# Tuning a nanobody against shikimate kinase

The target, shikimate kinase from Candidatus Pelagibacterales: MNSNKNLVFLGMMGSGKSSIGAMVSKQLNIPFIDIDNLIEEHAGMTISEIFKVNGEAYFRNLEEKITIKSLKHKKVVVSLGGGSFINDKIRKDILKNHFSFWLDWDDLVLIKRIKGSKKRPLASNSTDLEIKAIINKRKKVYSKANFKINCNKLTKSEIVKTIIKTYGLN

The starting nanobody, numbered sequentially along its chain: ELQLVESGGGLVQAGGSLTVSCAASGFTLSTEIMHWSRQAPGKERELVATIEDDGITNYADTVKGRFTISRDNAKNTLYLQMNSLKPEDTAMYYCARLSDYFDFYKYWGQGTQVTVSG

This is the structural model for those sequences.
Amino acid sequence: MNSNKNLVFLGMMGSGKSSIGAMVSKQLNIPFIDIDNLIEEHAGMTISEIFKVNGEAYFRNLEEKITIKSLKHKKVVVSLGGGSFINDKIRKDILKNHFSFWLDWDDLVLIKRIKGSKKRPLASNSTDLEIKAIINKRKKVYSKANFKINCNKLTKSEIVKTIIKTYGLN
Amino acid sequence: ELQLVESGGGLVQAGGSLTVSCAASGFTLSTEIMHWSRQAPGKERELVATIEDDGITNYADTVKGRFTISRDNAKNTLYLQMNSLKPEDTAMYYCARLSDYFDFYKYWGQGTQVTVSG
């Protein structure tokens, strides 16, 4: 087991990155960093507001800086923002220096959770076809993660146990 | 600067065909999720067709078999070929780029009008 590597969780919104990450952090007794929360804390506004006020390119640059800085910690759990792994610089750093875990769910499960969410109104008001297109695009990049965790038919507790077992063997 | 400009709309008889196009600038169209939506007067905008970065297409049930979404990467242009047109297809047609980043922002063109007469 590499004691200096961070555990990095990635996946679609609705995949449980933050919830599972927090549970793994608690069980391993190591710190937890949620990138989206950290971006909002640094900006003093929500990510939706950042997009409206400053635009997508500004948000992408801010996300990159914050994520790279966060990855310089040692032995922490990091829940990535949904777009962080798309960034080539972030992805190369994670693949080289950390353990990455893709929380993989069936498309229908993700669509149902996204449409049921009140936290992300543009996403929850999107059509099934739009959401599926985004899921399919993201899978091509998320599949590059070190570990794919099949979350289907598992409880959060079972997912956490699987991750910790995988972490202990590596 | 991201820009989407639709064109090719017009008046067409029921049963006829029409192709609308969307010229994109400020980004590479082929690396994005693109779609056509339409809005008839007094109705909500509805998704018509999508094309993914890998070329996979999807269609609303109301247009399946009649409409084809495609792109020309060399011209950075999106197309919608509409066949067997019905008066119900009368709408303003919009091309859009769907951001796959946080909260799925959509970037819209100004639209092109398609009117189908019986």

All structures and outcomes here are computed predictions, and none was tested experimentally.

## Trial 1: Ile33, Tyr101 and Phe104

Mutating the binder's Ile33 to Tyr, Tyr101 to Arg and Phe104 to Trp was predicted to be strongly deleterious. In CDR1, Ile33 had rested against the target's Ala133, Ile134 and Lys137. In CDR3, Tyr101 had touched target Phe51 and Arg60, while Phe104 filled a hydrophobic pocket. The variant could not be placed reliably, and no single mutation could be blamed.

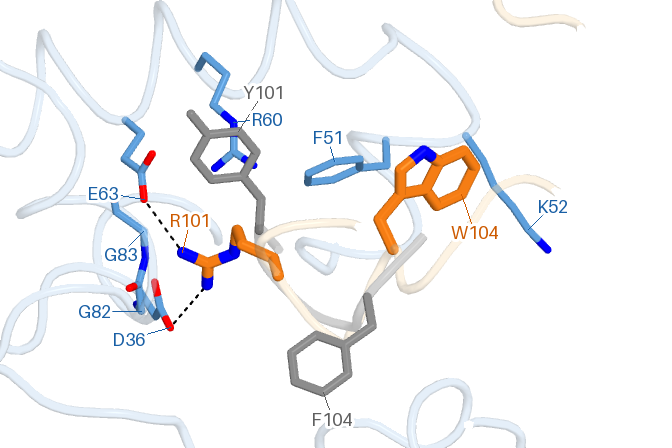
Tyr101 to Arg and Phe104 to Trp, with old side chains gray, new ones orange, and target residues including Phe51 and Arg60 blue. Only one of the repeated predictions is pictured each time, with dashes for its possible hydrogen bonds; only those that persist from model to model count as bonds in the text.

## Trial 2: Phe104

Phe104 to Trp alone gave a much poorer predicted binder. Phenylalanine had nestled among the target's Met12, Met13, Ile114, Ala123, Ile131 and Ile134. The larger ring may have been hard to accommodate with the surrounding loop unchanged, though no dependable structure emerged to show this.

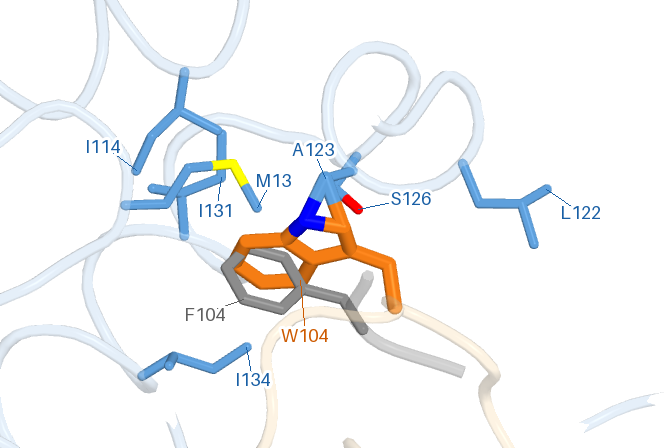
Phe104 to Trp, with target Met13, Ile114, Ile131 and Ile134.

## Trial 3: Ser99

Changing Ser99 to Gly in CDR3 was predicted to be highly deleterious. Serine had hydrogen-bonded to target Glu56. Glycine lacks that hydroxyl and loosens the backbone, either of which might explain the uncertain binding mode that resulted.

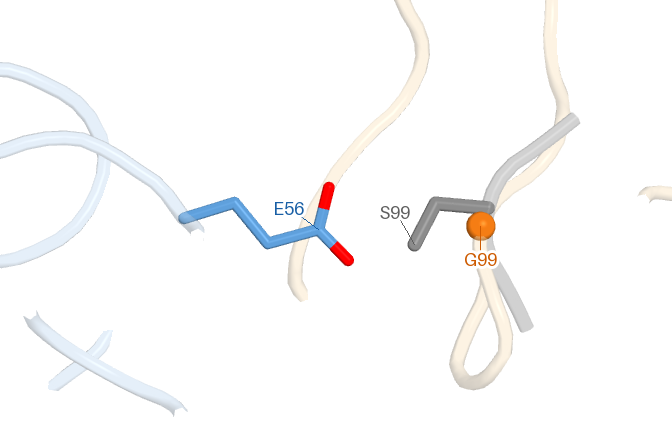
Ser99 to Gly, with target Glu56.

## Trial 4: Ile33

Ile33 to Leu made the nanobody a far poorer predicted binder, with no convincing placement. The two side chains are equal in size but branch differently, suggesting that shape mattered against the target helix carrying Ala133, Ile134 and Lys137.

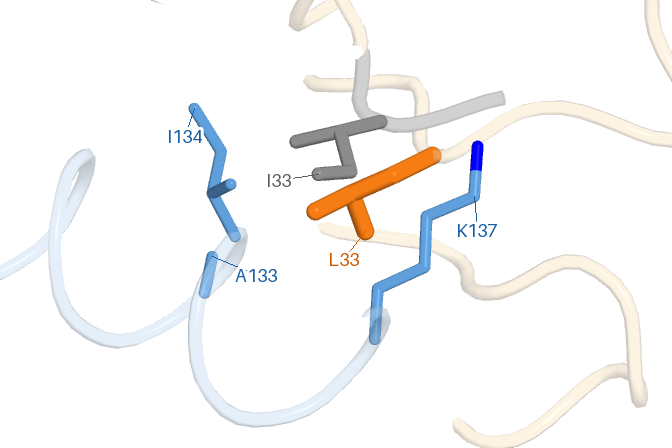
Ile33 to Leu, with target Ala133, Ile134 and Lys137.

## Trial 5: Asp54

In CDR2, Asp54 to Gly was predicted to be neutral. A salt bridge to target Lys140 gave way to a glancing contact, perhaps tolerated because the binder's Asp53 also paired with that lysine. The starting design remained the parent sequence.

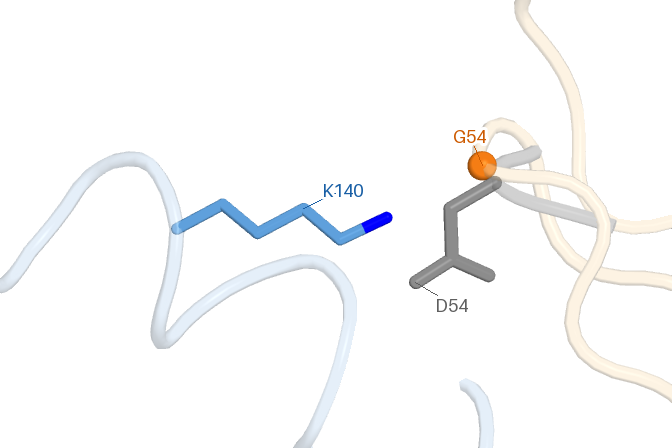
Asp54 to Gly, with target Lys140.

## Trial 6: Glu52, Asp103 and Tyr105

Together, Glu52 to Gln, Asp103 to Ser and Tyr105 to Phe produced a much poorer predicted binder. Glu52 in CDR2 had hydrogen-bonded to target Asn136. In CDR3, Asp103 had bonded to the backbone of target Leu122 and Ala123, and Tyr105 had leaned on that leucine. Without a reliable complex, it was unclear which contacts suffered.

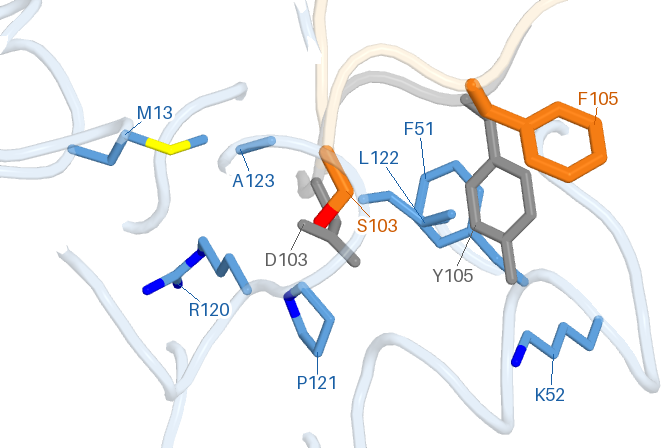
Asp103 to Ser and Tyr105 to Phe, with target Arg120, Leu122 and Ala123.

## Trial 7: Ile33, Glu52 and Phe104

Combining Ile33 to Tyr, Glu52 to Tyr and Phe104 to Ser was predicted to be severely deleterious, leaving the binding mode unresolved. Two large rings may have crowded the target helix around Ala133, while a small, polar serine would fill little of the hydrophobic pocket.

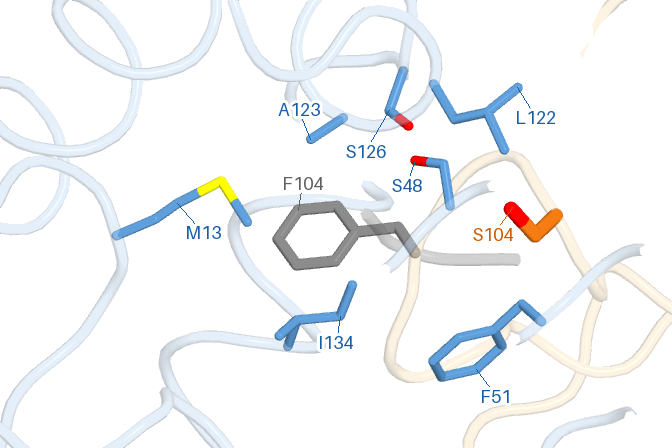
Phe104 to Ser, overlaid on the parent's pose, with target Met13, Ala123 and Ile134.

## Trial 8: Asp53, Asp103 and Phe104

Asp53 to Gln, Asp103 to Tyr and Phe104 to Gln yielded a far poorer predicted binder that could not be positioned with confidence. The mutations removed the charge facing target Lys140, the carboxylate beside the target backbone and the pocket-filling ring. Any of these could have mattered.

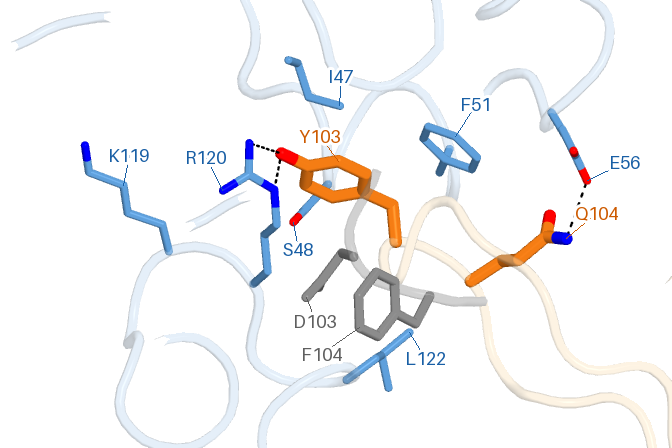
Asp103 to Tyr and Phe104 to Gln, with target Phe51, Arg120 and Leu122.

## Trial 9: Glu52, Tyr101 and Asp103

The set of Glu52 to Ile, Tyr101 to Gln and Asp103 to Glu was predicted to be deleterious. Isoleucine's side chain cannot hydrogen-bond to target Asn136, glutamine offers target Arg60 no aromatic face, and glutamate holds its charge farther out. These remained only possible causes, as the modelled complex was uncertain.

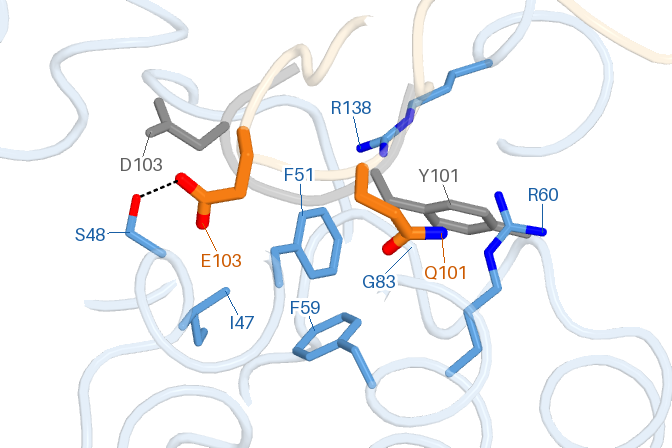
Tyr101 to Gln and Asp103 to Glu, with target Phe51, Arg60 and Gly83.

## Trial 10: Glu52, Asp53 and Leu98

With Glu52 to Met, Asp53 to Arg and Leu98 to Thr, the nanobody was a much poorer predicted binder and had no trustworthy pose. Arginine may have been repelled by target Lys137 and Lys140. Threonine also offered less nonpolar surface where Leu98, in CDR3, had met target Glu130 and Ile134.

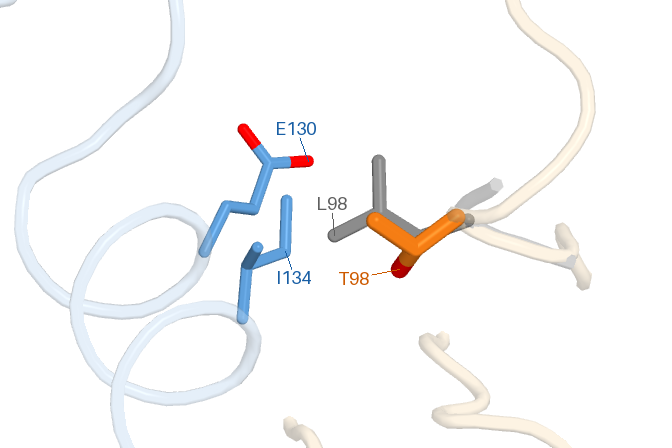
Leu98 to Thr, overlaid on the parent's pose, with target Glu130 and Ile134.

## Trial 11: Lys106

Lys106 to Arg in CDR3 was predicted to be beneficial. Lysine had only grazed target Ser126 and Glu130, whereas arginine formed a hydrogen bond with the first and a salt bridge with the second. Its broad guanidinium group probably bridged the pair more easily. Although the binder's Phe104 lost contact with target Met12, this variant became the parent sequence.

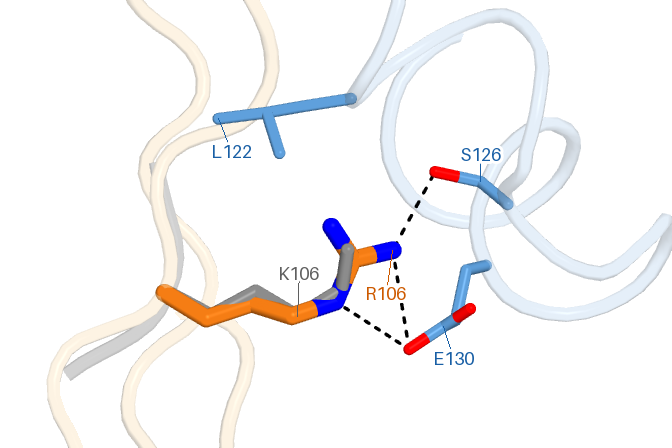
Lys106 to Arg, with target Leu122, Ser126 and Glu130.

## Trial 12: Tyr105

Tyr105 to Val gave a poorer predicted binder than the new parent sequence. Tyrosine had lain against target Phe51 and Leu122, but valine scarcely reached the leucine. The binder's Asp103 also lost its hydrogen bonds to the target backbone, suggesting that the ring helped position the loop. New contacts from binder Tyr101 to target Phe59 and Glu63 did not compensate.

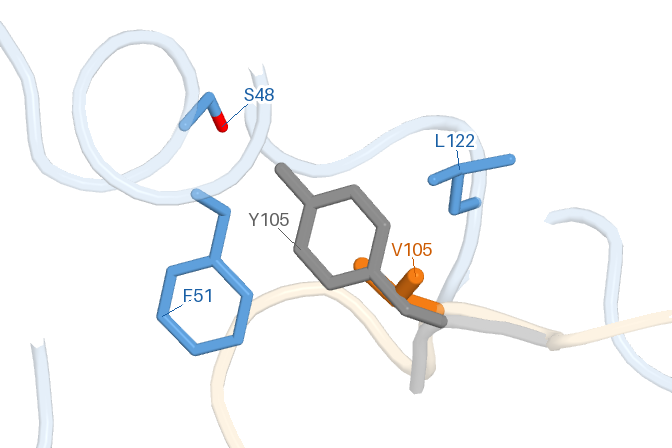
Tyr105 to Val, with target Ser48, Phe51 and Leu122.

## Trial 13: Asp100, Tyr101 and Phe102

Mutating Asp100 to Tyr, Tyr101 to Trp and Phe102 to Arg in CDR3 was predicted to be strongly deleterious, and no credible complex emerged. Asp100 had formed salt bridges with target Lys137 and Arg138, which tyrosine cannot do. Phe102 had sat against target Ile47 and Arg120, probably an awkward place for another positive charge.

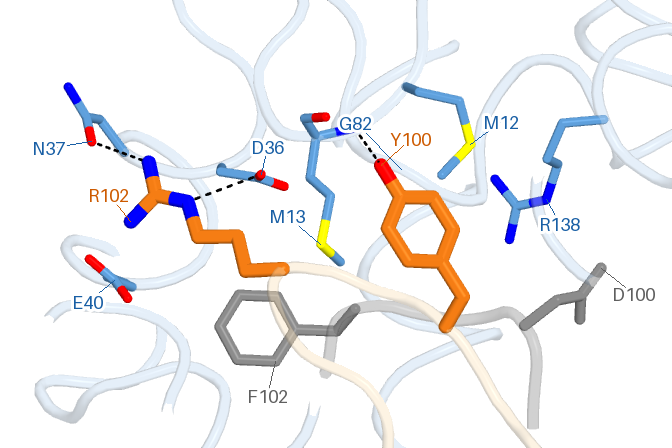
Asp100 to Tyr and Phe102 to Arg, with target Met12, Asp36 and Arg138.

## Trial 14: Asp100

On its own, Asp100 to Gln resulted in a far poorer predicted binder with no settled placement. Glutamine is polar but longer and uncharged, so target Lys137 and Arg138 appeared to favor a compact, negative partner.

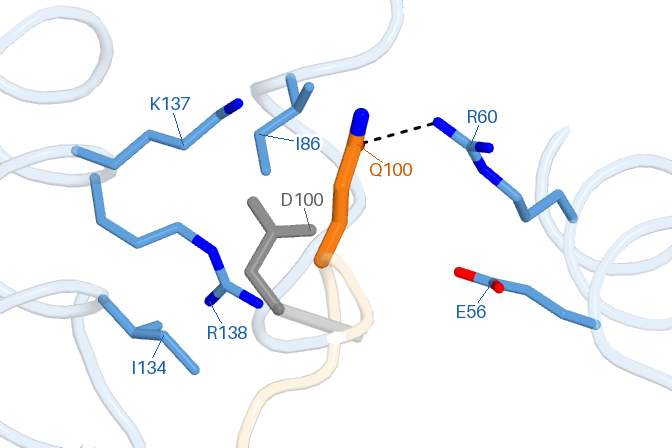
Asp100 to Gln, with target Ile134, Lys137 and Arg138.

## Trial 15: Tyr105

Tyr105 to Leu was predicted to be highly deleterious, leaving the nanobody's position in doubt. Like valine, leucine may have been a poor substitute for a flat ring against target Phe51 and Leu122. The contacts did not explain why it fared worse than valine.

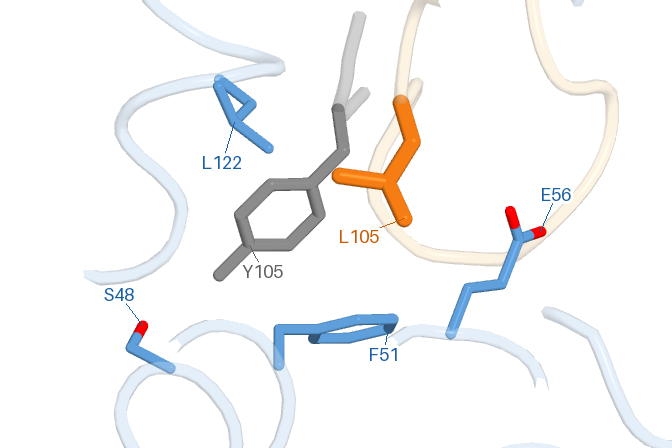
Tyr105 to Leu, with target Phe51 and Leu122.

## Trial 16: Leu29, Phe102 and Phe104

Leu29 to Ile, Phe102 to Tyr and Phe104 to Trp together made a better predicted binder, and all three entered the parent sequence. Position 29 in CDR1 had no consistent target contact before or after. Tyr102 retained target Ile47 and Arg120 and added Phe51. Trp104 kept the existing pocket contacts and also reached target Met12, Ile114 and Ser126, while binder Arg106 gained a hydrogen bond to the backbone of target Leu122.

The same tryptophan had been strongly disfavored in trial 2. Its fit therefore seemed to depend on Arg106, Tyr102 or Ile29, and no one mutation could be credited with the gain.

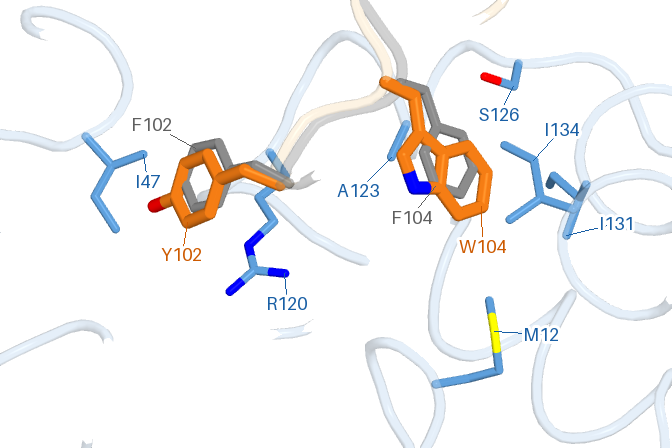
Phe104 to Trp and Phe102 to Tyr, with target Met12, Ile47, Arg120 and Ile134.

## Trial 17: Tyr107

At the end of CDR3, Tyr107 to Lys was predicted to be severely deleterious. Tyrosine had hydrogen-bonded to target Glu56. Lysine could in principle pair with that acid, yet no reliable pose emerged, hinting that the rigid ring mattered more than an opposite charge.

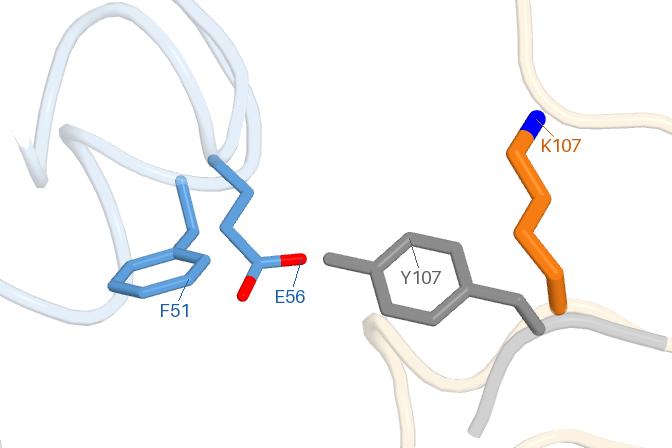
Tyr107 to Lys, with target Phe51 and Glu56.

## Trial 18: Asn58

Asn58 to Gly in CDR2 was predicted to be beneficial and was kept. Asparagine had pressed against target Leu129, which glycine merely brushed. The contacts alone did not explain the gain, though removing a polar group from beside a hydrophobic side chain may have helped.

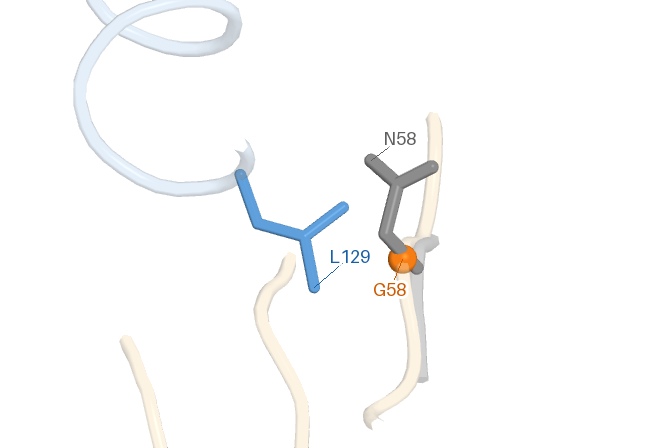
Asn58 to Gly, with target Leu129.

## The resulting design

The best design carried Leu29 to Ile, Asn58 to Gly, Phe102 to Tyr, Phe104 to Trp and Lys106 to Arg. It was a far better predicted binder than the start, with a confidently modelled interface.

Its sequence: ELQLVESGGGLVQAGGSLTVSCAASGFTISTEIMHWSRQAPGKERELVATIEDDGITGYADTVKGRFTISRDNAKNTLYLQMNSLKPEDTAMYYCARLSDYYDWYRYWGQGTQVTVSG

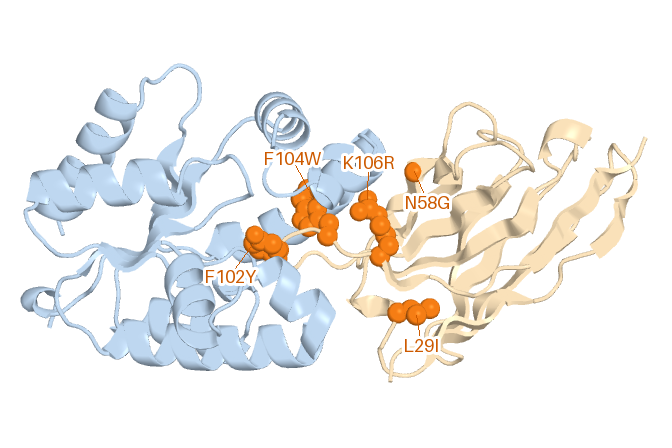
The final complex, with the target pale blue, the binder pale orange and the mutated side chains as orange spheres.

## What this target wants from a binder

The predictions favored an interface carried mainly by CDR3, with aromatic side chains covering nonpolar surfaces. The binder's Trp104 filled the target's methionine- and isoleucine-lined pocket, though it was favored only alongside other mutations. Tyr101 lay against target Arg60, Tyr102 against target Ile47 and Phe51, and Tyr105 against target Leu122.

Around these rings, the predictions favored matched polar partners: Asp100 for target Lys137 and Arg138, Arg106 for target Ser126 and Glu130, and the hydroxyls of Ser99 and Tyr107 for target Glu56. Outside CDR3, they preferred a β-branched isoleucine at binder position 33 and glycine at 58, while Asp54 appeared dispensable. The binder's Glu52, Asp53, Leu98, Tyr101 and Asp103 looked worth keeping, but were changed only in combinations.

The changes to avoid, by these predictions, were neutralizing Asp100, stripping Ser99 of its side chain, replacing the rings at 105 or 107 with nonaromatic residues, and even swapping Ile33 for its isomer leucine.